The target is the RteC protein from Planctomycetota.

Target sequence: MTEKIHPIVELLQQDQRFHIEAYQFVREALSYAQEILKMPTAGEEGEHHLTGQQLCEAIRQYCVEQYGFMAKTVLNSWGVHSTSDFGEIVYNLIRIKHMKKSDSDRREDFNDVYDFAGAFEPIFELAGKDED

Starting binder, a nanobody (VHH) numbered sequentially along its chain: QVQLQESGGGLVQAGGSLRLSCVASGRTLGLYPRVWFRQAPGKERKFVAAIARRVTKYAESVKGRFTISRDNAKNTVHLQMNSLKPEDTAVYYCHSYSAASQKHYWGKGTQVTVSS

Backbone model:
């Protein structure tokens, strides 16, 4: 048998909407939410699961922490333009077993959590403007 | 508490070079976006260059002349400024933002003066 195709490689071949960096980033943001932000979870049975809304907020904070005023530009360069896109990434990661789903998780939890302009642009008002 | 300290400014002839440094100190190791801004007398503060992780970005006016880089071991970001022009004269500020603390951090600035 030839070598097994890595699940993320197969995913990227089948769904080309998002750069691989976006998938990595969402997983990092989940860890950030749990370890740094210590977000309250609805988890039971010794597992801690964030709601889609909580994960979206963690991604917002982590993206600003990691990329500052470039946050929206970087997300856009990965094909990510809305919180619904975060939902698509999360459910792709669940499908390839790189994230776990709880029974209470819903794809719709990612819809319209915040608008990227509203979430990222106010920070940039203090940074001045000379954009390209 | 985080502090940013700029250094490397000075007076230089047009066409010359300067290398600015921004050292971050304090308890935070995760101040990854580092941004250079500059402010000429009587003008608004303008973006110059930014680095975060593997991403860099430059203002069009400095592209090809300035290079931003990071030394993670020393928690330092550098701005190599080549082919300097009189219009590059400004106070250069180092900036970072922490989402966890929701705070902007600014250095005190370093003066760059480019004479013709």
């Amino acid at each position: 048998m030839t070598e097994k195709i890595h699940p993320i490689v197969e995913l990227l071949q089948q769904d080309q909407r998002f750069h691989i960096e976006a998938y990595q980033f969402v997983r990092e943001a989940l860890s950030y939410a749990q370890e740094i932000l210590k977000m309250p979870t609805a988890g039971e049975e010794g597992e801690h699961h964030l709601t889609g809304q909580q994960l979206c907020e963690a991604i917002r904070q982590y993206c600003v922490e990691q990329y500052g005023f470039m946050a929206k530009t970087v997300l856009n360069s990965w094909g990510v333009h809305s919180t619904s896109d975060f939902g698509e990434i999360v459910y792709n990661l669940i499908r390839i077993k790189h994230m776990k789903k709880s029974d209470s998780d819903r794809r719709e939890d990612f819809n319209d959590v915040y608008d990227f302009a509203g979430a990222f642009e106010p920070i940039f008002e203090l940074a001045g403007k000379d954009e390209d | 508490q985080v502090q940013l300290q700029e250094s490397g400014g000075g007076l230089v002839q047009a066409g010359g070079s300067l290398r600015l440094s921004c050292v971050a100190s304090g308890r935070t190791l995760g101040l990854y976006p580092r941004v250079w801004f500059r402010q000429a007398p009587g003008k608004e503060r303008k973006f110059v260059a930014a680095i975060a992780r593997r991403v860099t970005k430059y203002a069009e006016s400095v592209k090809g002349r300035f290079t931003i880089s990071r030394d993670n071991a020393k928690n330092t970001v550098h701005l190599q400024m080549n082919s300097l022009k009189p219009e590059d004269t400004a106070v250069y500020y180092c900036h970072s933002y922490s989402a966890a603390s929701q705070k902007h951090y600014w250095g005190k600035g370093t003066q760059v003066t480019v004479s013709s």

All structures and binding outcomes described here are predicted by computation, and none comes from an experiment.

## Candidate 1: Arg53Asn

The change Arg53Asn, in CDR2 of the binder, is predicted to diminish binding. In the starting design, which serves as the first template, Arg53 forms a salt bridge with target Glu28 and both hydrogen-bonds to and lies against target Gln66 and Tyr67. Asn53 still touches Tyr67, but otherwise turns to target Glu21, for a hydrogen bond, and Val74. Nearby contacts rearrange, and binder Tyr97 loses touch with target Val64.

A short, neutral amide has neither the reach nor the charge of arginine, which probably explains why the new contacts do not make up for the old. The template keeps Arg53.

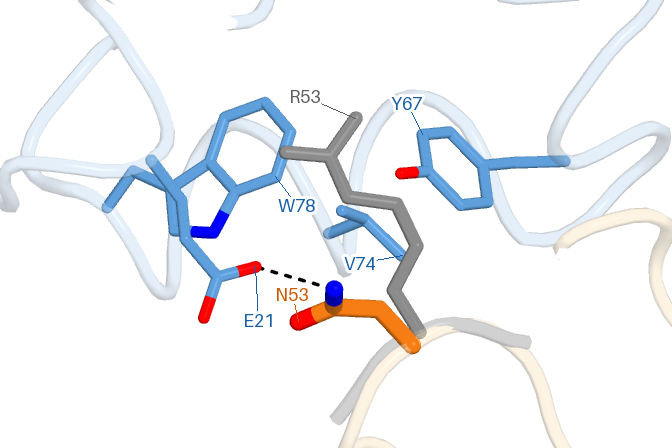
Arg53Asn near target Glu21, Tyr67 and Val74, with the old binder overlaid on the new pose; the old side chain is gray, the new one orange and the target's residues blue. Dashes in these pictures mark polar contacts in a single prediction; the text follows the consensus of the predictions, so the two can differ.

## Candidate 2: Gly30Gln

Predicted binding is essentially unchanged by Gly30Gln, in CDR1. Binder Gly30 only grazes target Glu65, and the glutamine finds no lasting partner. Two hydrogen bonds appear in CDR3, one from the backbone of binder Ala100 to target Glu65 and one from binder His104 to the backbone of target Ile123, but they bring no clear advantage. The template stays as it is.

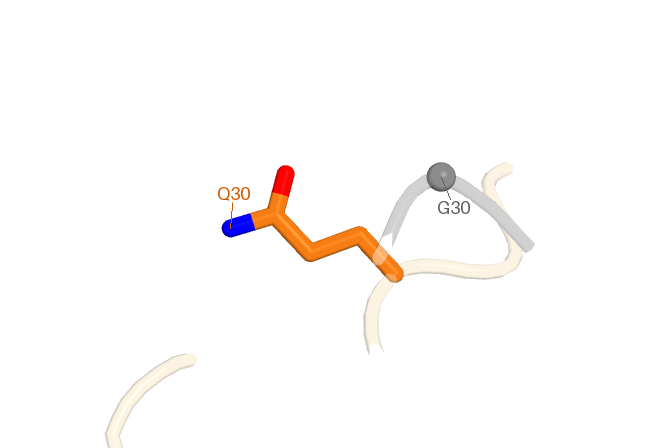
Gly30Gln, with the old binder overlaid on the new pose and no target residue near enough to be drawn.

## Candidate 3: Tyr32Asn

Making the change Tyr32Asn in the binder's CDR1 leaves predicted binding about where it was. The tyrosine brushes target Glu65 and Gln66, whereas the asparagine forms a hydrogen bond to the backbone of Glu65. Meanwhile, binder Ala50 loses its contact with target Met70.

The aromatic ring evidently contributes little. The new bond may also be worth little, since an exposed polar group must give up bonds to water to form it. The change is not kept.

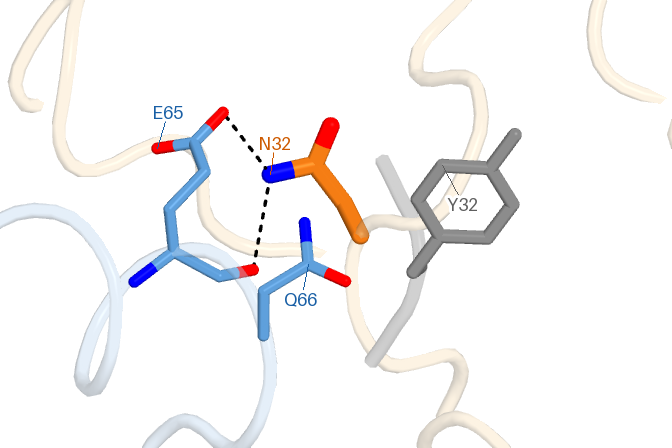
Tyr32Asn in the binder, beside target Glu65 and Gln66.

## Candidate 4: Tyr97Val

In CDR3, Tyr97Val is predicted to diminish binding. Binder Tyr97 rests against target Val64 and Ile123, two nonpolar helical residues that are far apart in sequence. Val97 reaches neither and touches target Phe124 instead.

Valine is hydrophobic too, so the likely problem is size: a broad ring can span this patch, while a short branched side chain covers only part of it. Tyr97 remains in the template.

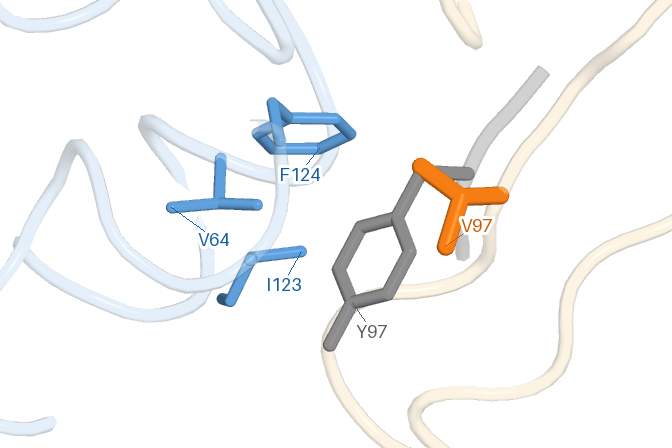
Tyr97Val with target Val64, Ile123 and Phe124.

## Candidate 5: Pro33Ile

The CDR1 change Pro33Ile has no appreciable effect on predicted binding. Binder Pro33 sits against target Tyr67 and Gly68, where a helix gives way to a short loop. Ile33 keeps Gly68 and exchanges Tyr67 for Phe69, while binder Tyr97 loses its contact with target Val64. On this template, one set of nonpolar contacts seems simply to replace another. Proline is retained.

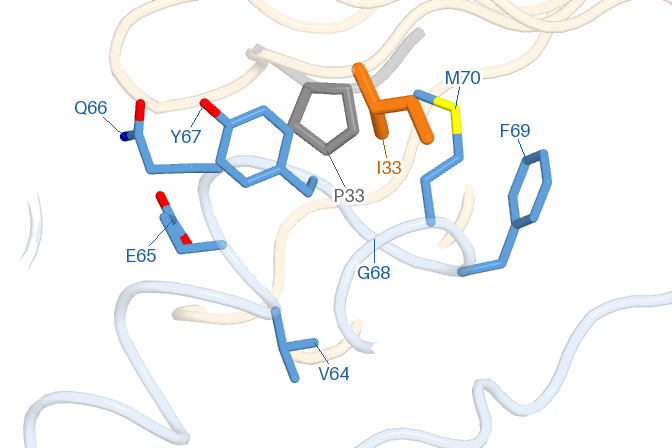
Pro33Ile beside the target segment from Val64 to Met70.

## Candidate 6: Tyr32Val

With Tyr32Val, the model predicts a boost in binding. Where the binder's tyrosine made only glancing contact with target Glu65 and Gln66, the valine settles against Gln66.

Glutamine has a polar tip, but the methylene groups beneath it offer a surface for a small hydrophobic neighbor. Because asparagine gave no gain here, removing the bulky ring is apparently not enough, and valine's compact, nonpolar shape probably matters. This candidate becomes the template.

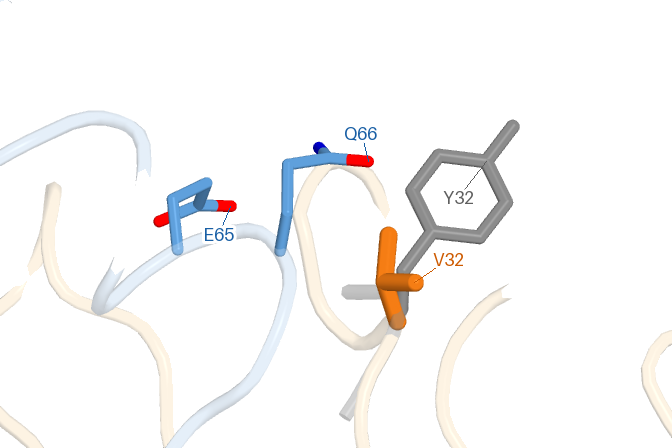
Tyr32Val in the binder, next to target Glu65 and Gln66.

## Candidate 7: Arg53Trp

Arg53Trp is predicted to diminish binding sharply. In the current template, binder Arg53 pairs with target Glu28 and hydrogen-bonds to target Tyr62, Gln66 and Tyr67. Tryptophan makes none of these polar interactions and lies instead against target His19, Glu21, Tyr67 and Trp78.

The whole binder shifts. CDR2 gains contacts with target Met70 and Thr73, but binder Val32, Pro33 and Phe47 come away from target Gln66, Gly68 and Phe69, respectively. Together with the asparagine result, this suggests that the arginine's charge and hydrogen bonds help hold the binder in register, a job that bulk cannot do. The template is unchanged.

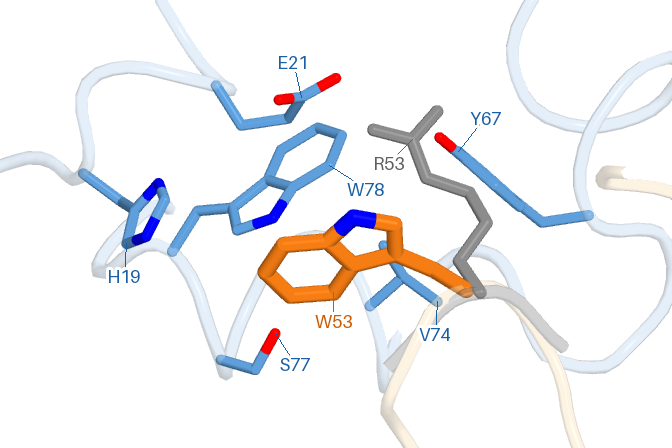
Arg53Trp among target His19, Glu21, Tyr67 and Trp78, with the old binder overlaid on the new pose.

## Candidate 8: Pro33Asn

Predicted binding holds about level with Pro33Asn. The asparagine preserves proline's contacts with target Tyr67 and Gly68 and adds hydrogen bonds to the backbone of target Val64 and Glu65. Its own backbone also bonds to that of Glu65. The neighboring binder residues Gly30, Leu31 and Val32 gain contacts with Glu65 or Gln66, while binder Ala99 loses its contact with Glu65.

More contacts do not necessarily make a better design. The cost of shedding water and of giving up proline's rigidity may cancel the gains. The template keeps Pro33.

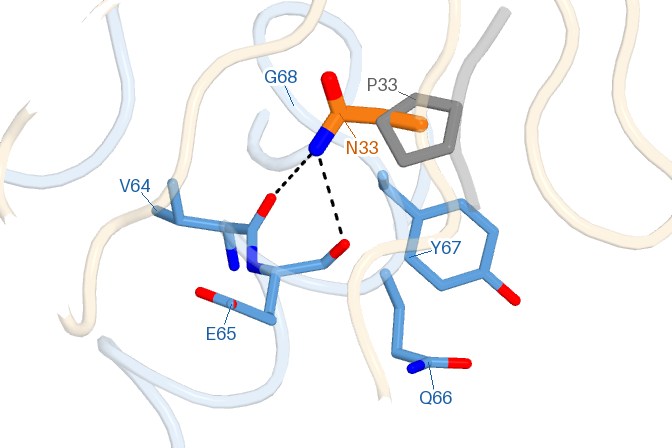
Pro33Asn alongside target Val64, Glu65, Gln66, Tyr67 and Gly68.

## Candidate 9: Arg53Val

A large drop in binding is predicted for Arg53Val. No reliable binding arrangement emerges, so the valine's contacts cannot be described. Chemically, it can supply neither the salt bridge to target Glu28 nor the side-chain hydrogen bonds to target Tyr62, Gln66 and Tyr67.

Polar, aromatic and aliphatic replacements have all fallen short of arginine, and the simplest inference is that this site needs a long, positively charged hydrogen-bond donor. Arg53 stays.

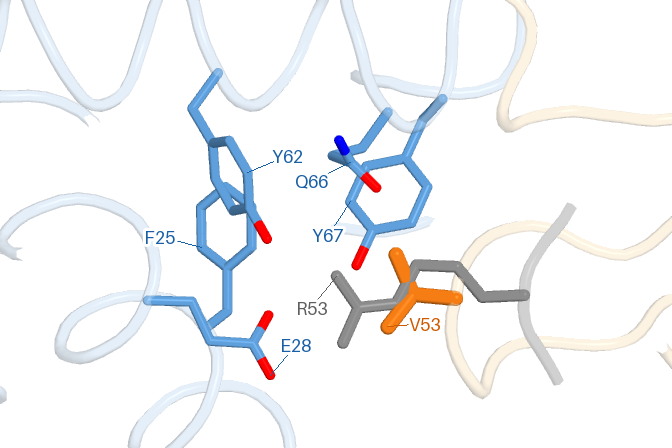
Arg53Val with target Phe25, Glu28, Tyr62, Gln66 and Tyr67.

## Candidate 10: Gly30Gln

Gly30Gln, now made on the template containing Val32, is predicted to boost binding. As before, glycine's faint contact with target Glu65 disappears and the glutamine has no persistent partner. The gains are in CDR3, where binder Ser98 hydrogen-bonds to target Glu65 and binder Ala99 meets target Gln61.

Any effect appears to be indirect. Replacing a flexible glycine may restrain CDR1 and so influence the adjacent CDR3, although the contacts do not establish this. The same change was neutral alongside binder Tyr32, so its value seems to depend on its surroundings. The template now carries both Gln30 and Val32.

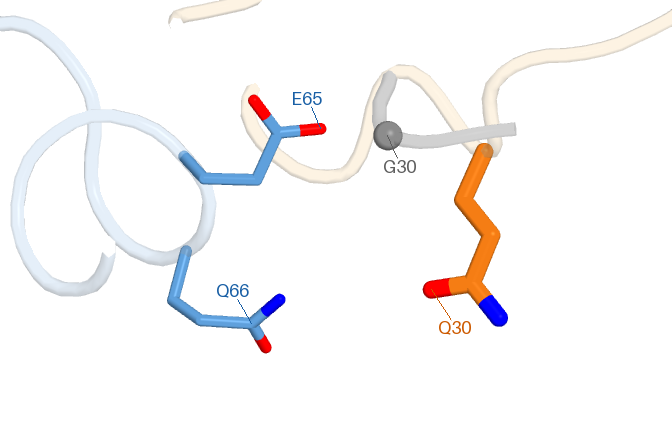
Gly30Gln near target Glu65 and Gln66.

## Candidate 11: Ala59Ser

At the far end of CDR2, Ala59Ser makes no real difference to predicted binding. The binder's alanine has no regular contact with the target, and serine only just reaches Glu131 in the target's acidic C-terminal tail. A hydroxyl at the edge of the interface probably remains mostly in water. The change is not carried forward.

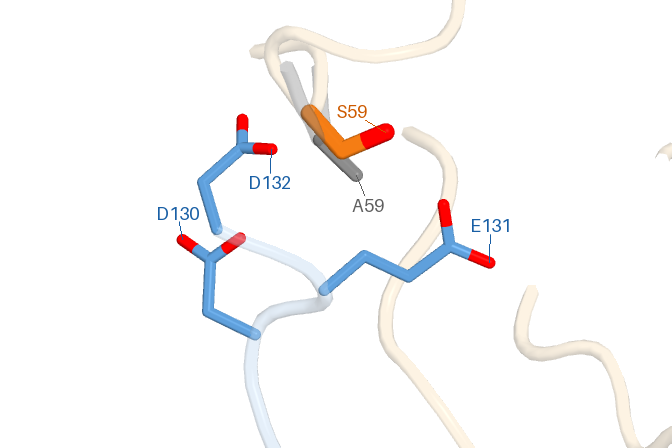
Ala59Ser near target Asp130, Glu131 and Asp132.

## Candidate 12: Pro33Ile

Repeated on the template with Gln30 and Val32, Pro33Ile is predicted to diminish binding greatly. Proline lies against target Tyr67 and Gly68, but with isoleucine the complex cannot be modelled with confidence.

This change was tolerated in the starting design, and there are no dependable new contacts to explain the difference. One possibility is that CDR1, with glycine gone and valine next door, has less freedom to accommodate a bulky branched residue. Pro33 is kept.

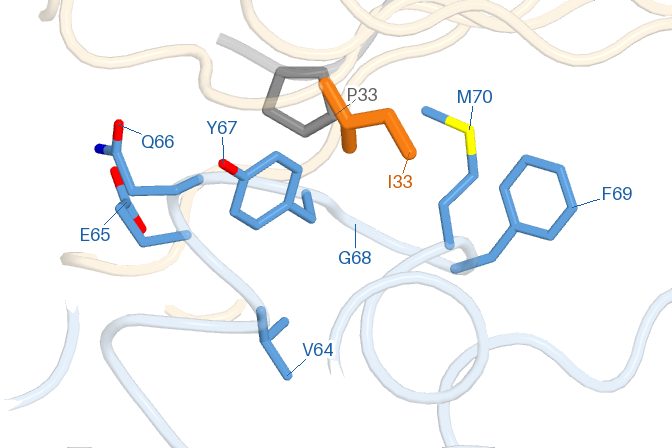
Pro33Ile, with the variant overlaid on the earlier design's pose beside target residues Val64 to Met70.

## Candidate 13: Ala100Arg

The CDR3 change Ala100Arg is predicted to boost binding. In the template, binder Ala100 contributes only a backbone hydrogen bond to target Glu65. Arginine keeps that bond and lays its side chain against the target's Tyr32, Ile36 and Glu65.

The long aliphatic stem of arginine suits aromatic and nonpolar neighbors, and it extends the interface to helical residues that alanine does not reach. Its positive charge may be welcome near Glu65, but no salt bridge is seen, so added packing is the better-supported explanation. Arg100 joins the template.

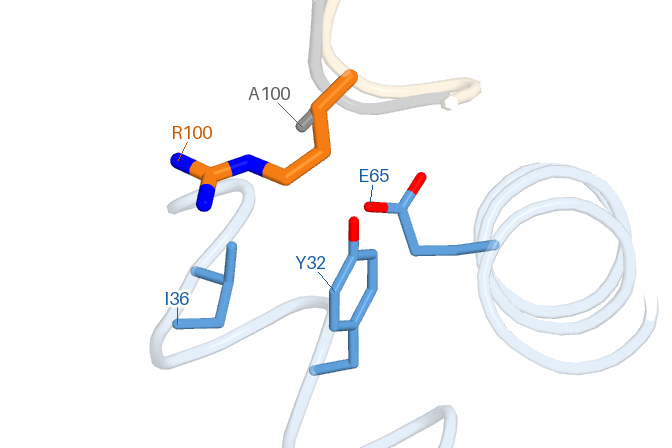
Ala100Arg against the target's Tyr32, Ile36 and Glu65.

## Candidate 14: Tyr97Pro

For Tyr97Pro, the prediction is severely diminished binding. In this template, the binder's tyrosine covers target Val64, Ile123 and Phe124, and with proline no trustworthy placement of the binder is found.

Like valine, proline is probably too small to span the patch. It also removes a backbone hydrogen-bond donor and restricts the chain near the base of CDR3, which could disturb the whole loop. The template retains Tyr97.

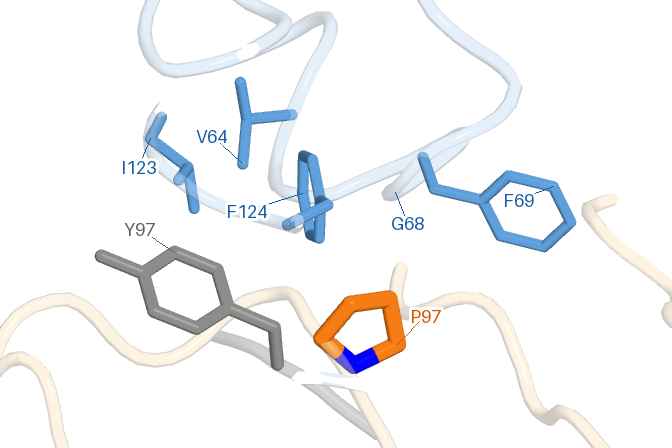
Tyr97Pro, with the variant overlaid on the earlier design's pose near target Val64, Gly68, Phe69, Ile123 and Phe124.

## Candidate 15: Tyr58His

Tyr58His, in CDR2, leaves predicted binding much the same. Neither side chain makes sustained contact with the target, so exchanging one ring for another has little to act on. The template keeps Tyr58.

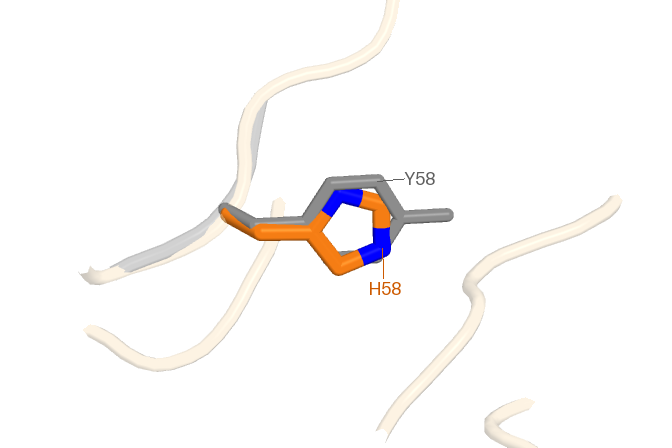
Tyr58His, with no target residue close enough to be shown.

## The resulting design

The best design overall is candidate 13, which combines Tyr32Val, Gly30Gln and Ala100Arg. It is predicted to bind far better than the starting design, and its interface is modelled with confidence.

Final sequence: QVQLQESGGGLVQAGGSLRLSCVASGRTLQLVPRVWFRQAPGKERKFVAAIARRVTKYAESVKGRFTISRDNAKNTVHLQMNSLKPEDTAVYYCHSYSARSQKHYWGKGTQVTVSS

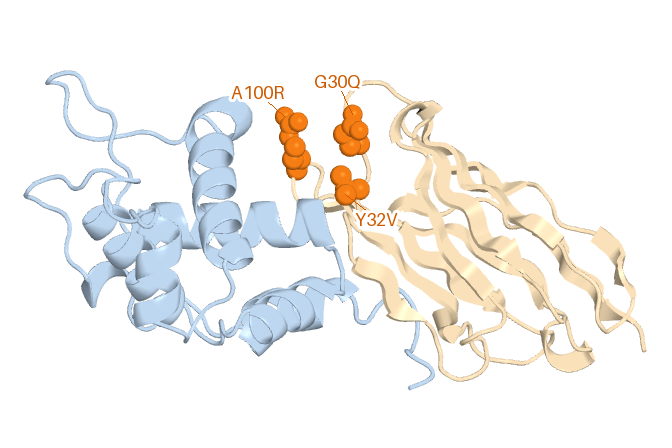
The whole final complex, with the target in pale blue, the binder in pale orange and the side chains that differ from the start as orange spheres.

## What the target wants

The predictions favor a binder centered on the target segment from Val64 to Met70. Two binder positions stand out: arginine at 53, which links target Glu28 to Gln66 and Tyr67, and a large aromatic side chain at 97, which covers target Val64, Ile123 and Phe124. Around them, the favored choices are a compact nonpolar residue at 32 against target Gln66, proline at 33 against target Tyr67 and Gly68, and a long side chain such as arginine at 100, reaching the target's Tyr32 and Ile36. Glutamine at 30 helps in the presence of Val32, apparently indirectly.

Other contacts appear in the final model but were not tested by changes. Binder Val35, Phe47, Ala50, Ala52 and Val55 form a nonpolar surface for target Tyr67, Phe69, Met70 and Val74. Binder Arg54 and Lys57 form salt bridges with target Glu21 and Asp130, and framework residues meet the target's tail from Ala127 to Asp132.

The predictions argue against replacing Arg53 with neutral residues, shrinking Tyr97, or placing isoleucine at 33 once Gln30 and Val32 are present. They show little return from the changes tried at peripheral positions 58 and 59, or from extra hydrogen bonds between CDR1 and the target backbone.